A minibinder against a permuted papain-like amidase

The starting design was a 74-residue minibinder that sat with its strands, a helix and nearby loops against a permuted papain-like amidase of the YaeF/Yiix C92 family, from Comamonadaceae. All structures and shifts in binding described here were computed, and none was checked by experiment.

Target sequence: MRHRLASVVGAALSLALTLNASTPASHVLRGPILAVPGDIQVGDWIFRGGISSDSRWIRAFSGSAFSHVGIVVQTTPHILIAHATTDDDPTNPDQVIFTGWDAFASAEVADRLAVARPLFMNAAQRIASAHHAAARLGERFLLTGRNSSPLYCTTLLLDAVQAQTDFNPSWQLLDLPVLGGEYLFPKALAQTDLHWIAGTADAP

Starting binder sequence: MKYVILEIYYDEEEEDYKAEALAIKKFKKMLTYEEKKKLAKKYAKDFPKGEDYEFPLYNPEKDKMVIAFPIKDD

The two are predicted to dock like this:
């Protein structure tokens, strides 16, 4: 096994560039599993199903094909997606980060992707929700119960939408060590009144 | 900052996934990826020490995973 100055990914994640994951995402050799939709807009939601073992158990516990979700906060000069995540960027773990399309949709981390537009909000509200999420860049990921001010992938979006309008997706009760309480899964957001823009063959 | 080190595995008897906290540790700062990996490796079983693993740690033979992430201080 050999490390190089250029980035390497995948089962190759153990082959990534050195220490503290200084992986330059700009040198991703594998293209995204879904091309950028032509009419993608700020405020669109991007659902992702991961290919790692952790995505498998999240899907098993939630009963959902999706294990993650983010919100488009910029479309020009390139797409940026805000999301609260643990390990998407090894140099910025456990926080709200911005991720480009190619990295977010990379075949190294995703086996399915779907883009949705929450048309229950008007365009100004969708943009304001995206700005709300973007303003939380660098805030700490916190997997905790509903009433304890959580900040993870779905709650980032929940909080952004609730700043604009009434929004009451279904929470799921979990009985897990340390993590007992109500949690919001990507499926709960995917089941809301969404206009689906694009998706991979296995996406709803 | 409290971090939980969580073991997730498939329980064949119950035919379902289970999660167990291996440890809860306090730190004065947010941990880096490498620090989280090292912390997970310290408490993980079935992950031979000295080998380089990707994080979260996964053993496909046992269908077992070990992760570490921040939780709320009580």

Binder residues I8, Y17 and M65 gathered around W57 on a target helix. On the binder's fourth strand, F69 lay against target L143 and L179, and P70 against target D94 and F141. At a more polar patch, binder K36 formed salt bridges with target D87 and D94.

The first design combined Y33->I, D52->H, M65->N and K72->V, and was predicted to bind more weakly than the start. Binder Y33 had rested on target P90, M65 on target D54 and W57, and K72 had hydrogen-bonded to the backbone of target S148, while D52 had no steady partner. Disturbing these contacts may have been costly, but the variant could not be placed reliably, and no single change could be blamed.

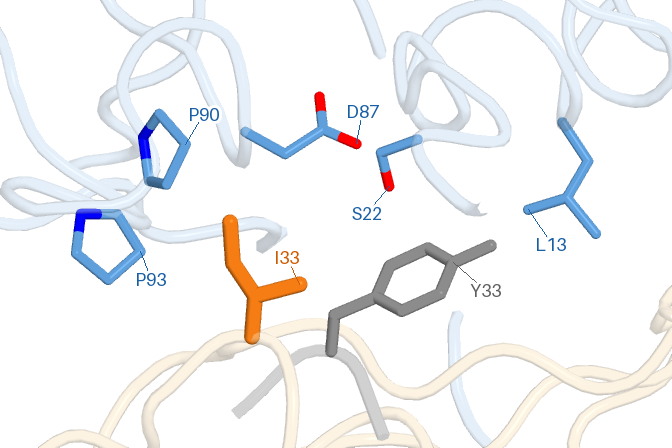
Y33->I beside target D87, P90 and P93, with the old side chain gray, the new one orange and target residues blue. In every panel, a dashed line is a polar contact in that particular model; a bond that most other predictions lack is treated as absent in the text.

Pairing M1->K with Y33->F left predicted affinity about the same. On the binder's helix, F33 kept the contact with target P90 and also met D87, suggesting that the tyrosine hydroxyl was dispensable. On the first strand, K1 still lay against target R140, though it brought like charges together. The start remained the current lead.

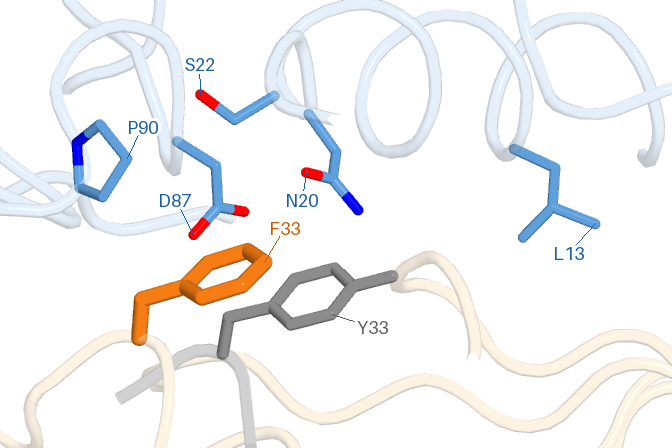
Y33->F near target D87 and P90.

Together, Y3->F, E54->D, Y58->Q and F69->Q were predicted to diminish binding. Binder Y3 and Y58 had only grazed the target and E54 had no lasting contact, so the loss of the F69 ring from between target L143 and L179 was a plausible cause. No dependable pose emerged to support this, and the changes were dropped.

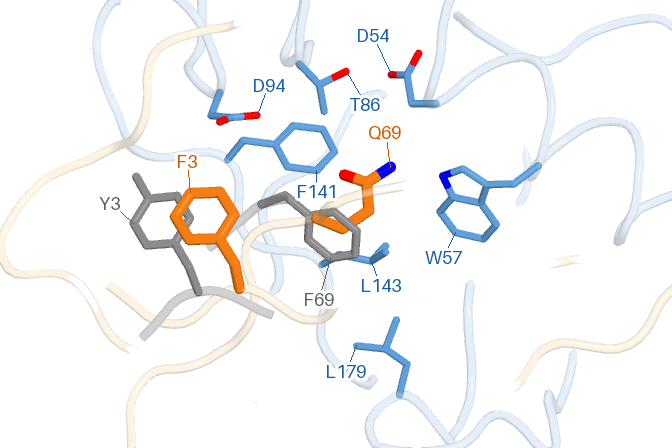
F69->Q and Y3->F with target W57, D94, F141, L143 and L179.

With F69->Y alone, predicted affinity increased greatly. The phenylalanine had touched target L143 and L179, whereas the tyrosine lay against target D54, W57, T86, F141 and L143 and hydrogen-bonded to W57. A ring tipped with a hydroxyl apparently suited this partly oily, partly polar pocket. The binder also shifted, bringing A19 and A21 onto target P177 and P56 onto target S53, while Y17 left target W57. This design became the current lead.

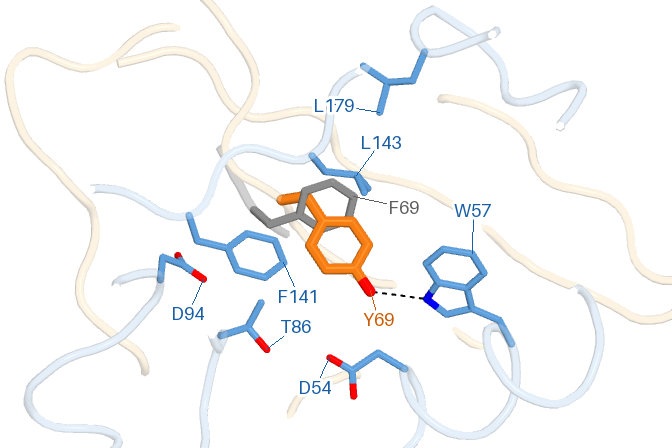
F69->Y among target D54, W57, T86, F141 and L143.

The loop change M30->Q had an essentially neutral predicted effect and was not kept. Methionine had leaned on target R140, and glutamine instead hydrogen-bonded to the backbone of target P93, perhaps an even trade.

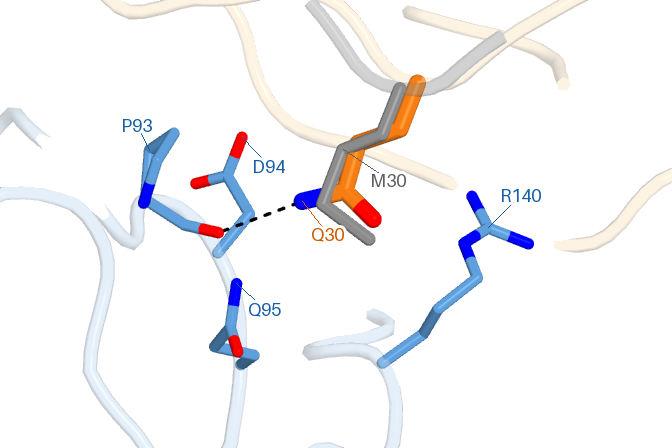
M30->Q near target P93, D94 and R140.

A design carrying L57->I, Y58->L, Y69->F and P70->I was predicted to bind far more weakly than the current lead. Binder L57 had scarcely reached the target, but Y58 had hydrogen-bonded to target R56, and P70 had shared a backbone hydrogen bond with target L143. The new arrangement was uncertain. Removing the Y69 hydroxyl reversed the earlier gain and could account for much of the loss, although the other changes may have added to it.

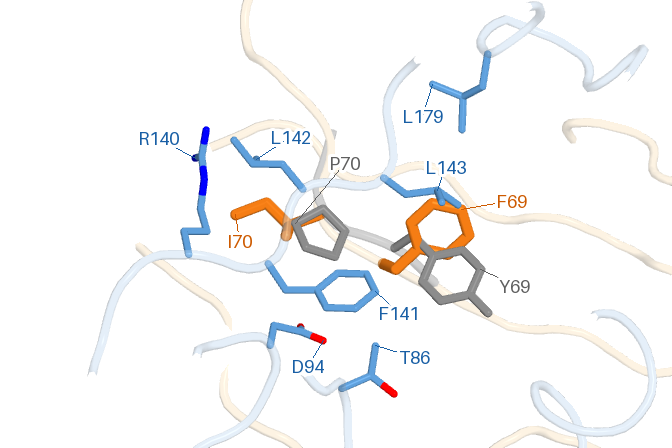
Y69->F and P70->I, overlaid on the earlier pose, with target D94, F141 and L143.

For M30->L with Y69->I, the predicted effect was strongly negative. Binder L30 kept the contact with target R140 and added D94, but I69 retained only target L143 from the tyrosine's pocket. A short, branched side chain probably could not span that space, and new contacts elsewhere, including a hydrogen bond from binder Y3 to target D94, did not compensate.

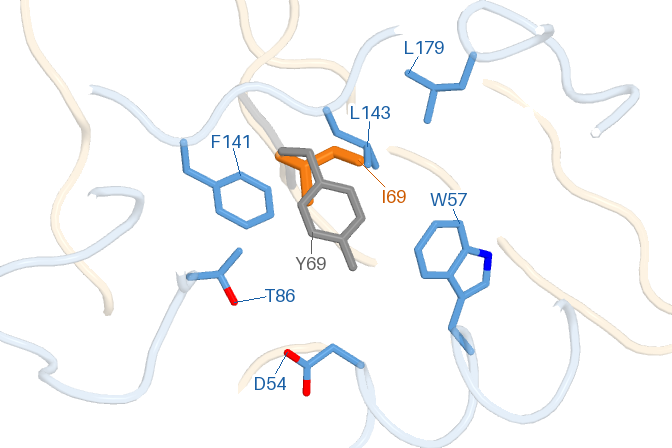
Y69->I among target D54, W57, T86, F141 and L143.

The combination of A19->W, T32->Y, Y69->M and P70->L was predicted to diminish binding sharply. In a shifted pose, binder W19 reached target W57 and L176, and Y32 settled on target P93. However, M69 touched only target L143, and L70 lacked the proline's contact with target F141 and its backbone bond to L143. Added bulk elsewhere seemed a poor substitute for the fit of the fourth strand.

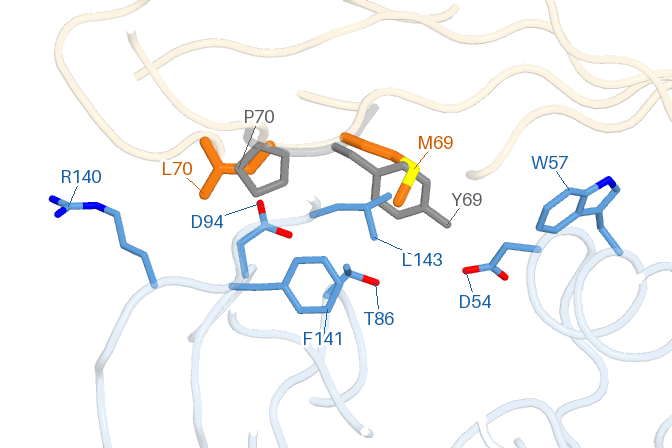
Y69->M and P70->L with target W57, D94, R140, F141 and L143.

When A19->E, Y33->W, K36->Y and Y69->H were made together, predicted affinity decreased steeply. The changes removed the charge that binder K36 had offered target D87 and D94, put a smaller ring at position 69, and introduced an acid where A19 had met target P177. Any of these, or the bulkier W33, might have mattered, and there was no trustworthy pose to distinguish them.

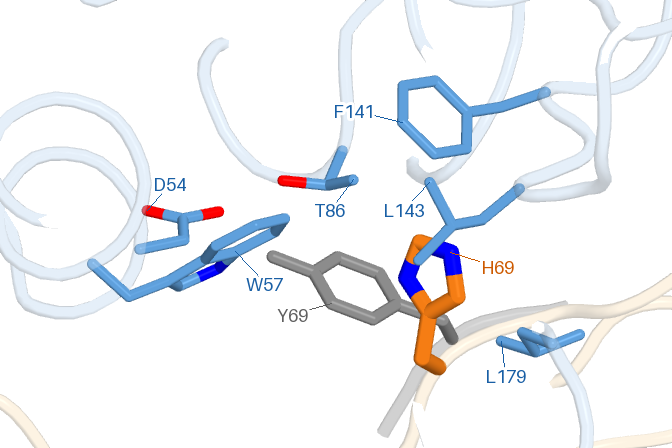
Y69->H, superimposed on the earlier pose, among target D54, W57, F141 and L143.

The pair K36->F and Y69->I was predicted to bind much more weakly. The model found no convincing placement, but these nonpolar side chains could reproduce neither the lysine's salt bridges nor the tyrosine's hydrogen bond to target W57. The current lead still differed from the start only by F69->Y.

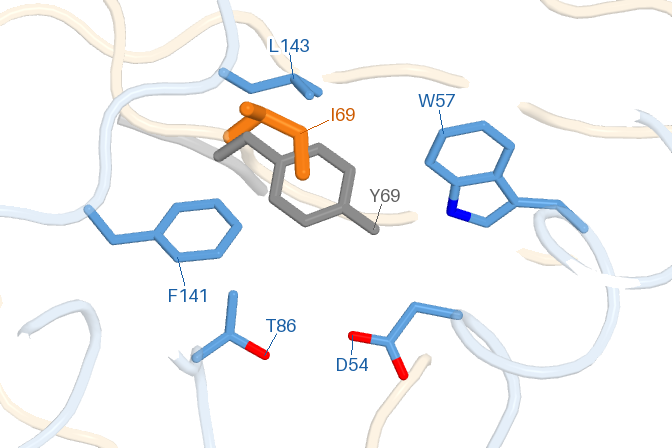
Y69->I, laid onto the earlier pose, with target D54, W57, T86, F141 and L143.

On its own, M1->W had a negative predicted effect. Tryptophan lay against target R140 as methionine had, but binder M30 lost its contact with that arginine, possibly crowded out by the large ring.

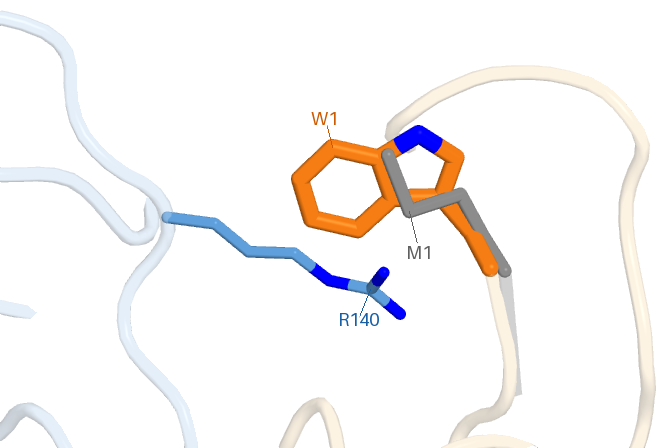
M1->W beside target R140.

Predicted affinity held about steady with M1->L and L31->Q. Binder L1 preserved the contact with target R140, and loop position 31 only brushed the target near P93 before and after, so little changed at the interface. Neither change was carried forward.

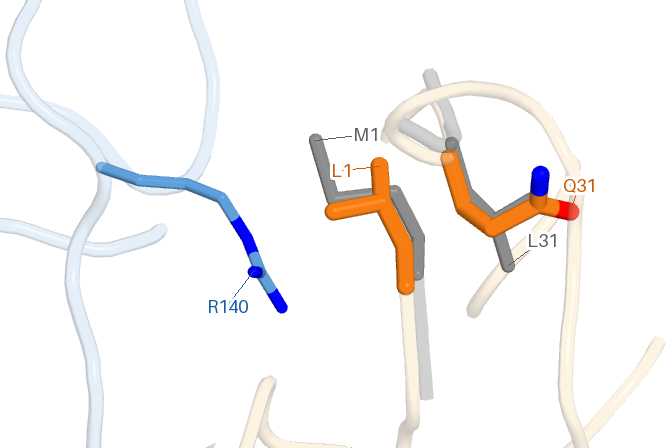
M1->L and L31->Q with target R140.

The set I8->V, I24->R, M30->Q and Y33->L was predicted to boost binding. The smaller V8 still met target W57 and F61, and L33 still met target D87 and P90. Binder Q30 hydrogen-bonded to the backbone of target P93, though that change had been neutral alone. Binder R24 largely withdrew from target V178, while V4 and I71 gained contact with it. Other contacts were lost, including the salt bridge from binder K36 to target D87, so the structure did not clearly explain the gain. All four changes passed into the current lead.

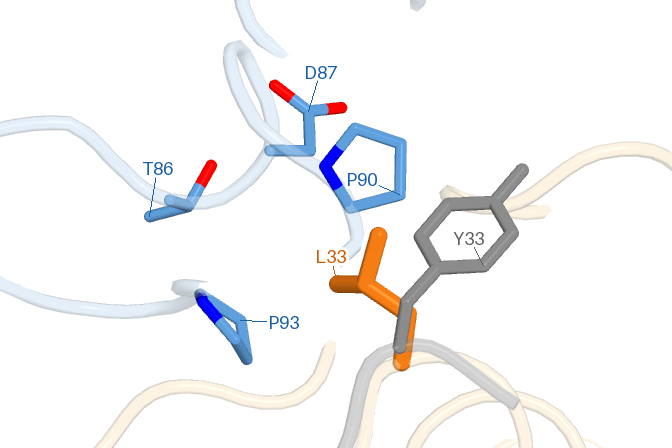
Y33->L near target T86, D87, P90 and P93.

After the single change Y69->L, predicted affinity decreased greatly, and the tyrosine was retained. It had hydrogen-bonded to target W57 and pressed against target T86, F141 and L143. The leucine variant had no well-defined pose, but the result suggested that hydrophobicity alone was insufficient here.

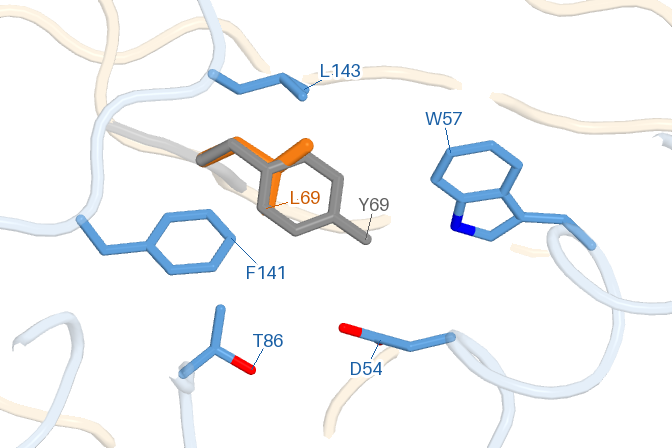
Y69->L, overlaid on the earlier pose, among target W57, T86, F141 and L143.

A design with L6->F and A21->E was predicted to bind more tightly, and both changes were kept. On the first strand, L6 had hardly reached target L143, whereas F6 lay against target W57, L143 and L176. On the second, E21 only skimmed target P177, where alanine had sat closely. Binder A19 also gained contact with target F61, R24 with target V178, and Y69 with target D54. Fuller packing by the new ring was the likelier explanation, although neither change was tested alone.

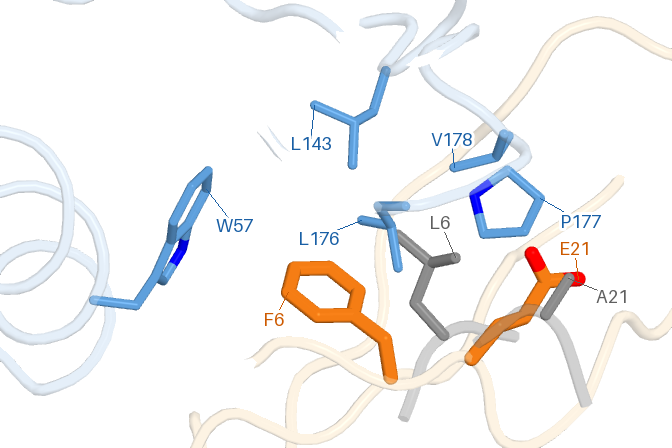
L6->F and A21->E with target W57, L143, L176, P177 and V178.

This last design was the best overall and was predicted to bind far more tightly than the start, with a confidently modelled interface. It carried L6->F, I8->V, A21->E, I24->R, M30->Q, Y33->L and F69->Y.

Final binder sequence: MKYVIFEVYYDEEEEDYKAEELARKKFKKQLTLEEKKKLAKKYAKDFPKGEDYEFPLYNPEKDKMVIAYPIKDD

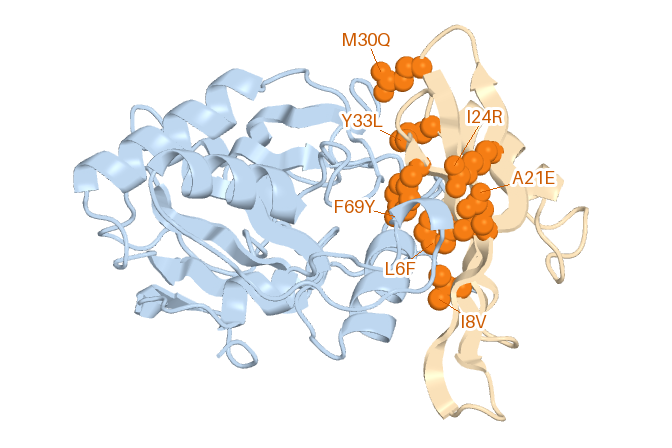
The whole final complex, with the target pale blue, the binder pale orange and side chains that differ from the start as orange spheres.

Above all, the predictions favored tyrosine at binder position 69, packed against target T86, F141 and L143 and hydrogen-bonded, in the final model, to target D54 and W57. Around it they favored nonpolar side chains, with an aromatic ring at position 6 and valine at position 8 against target W57, and V4 and I71 against target V178. The best designs also kept P70, with its backbone bond to target L143, and a positive K36 facing target D94, though neither was tested in isolation. Binder positions 30 and 33 tolerated more variety. The predictions argued against tryptophan at position 1 and, most strongly, against replacing Y69, since every design that did so was expected to bind far more weakly.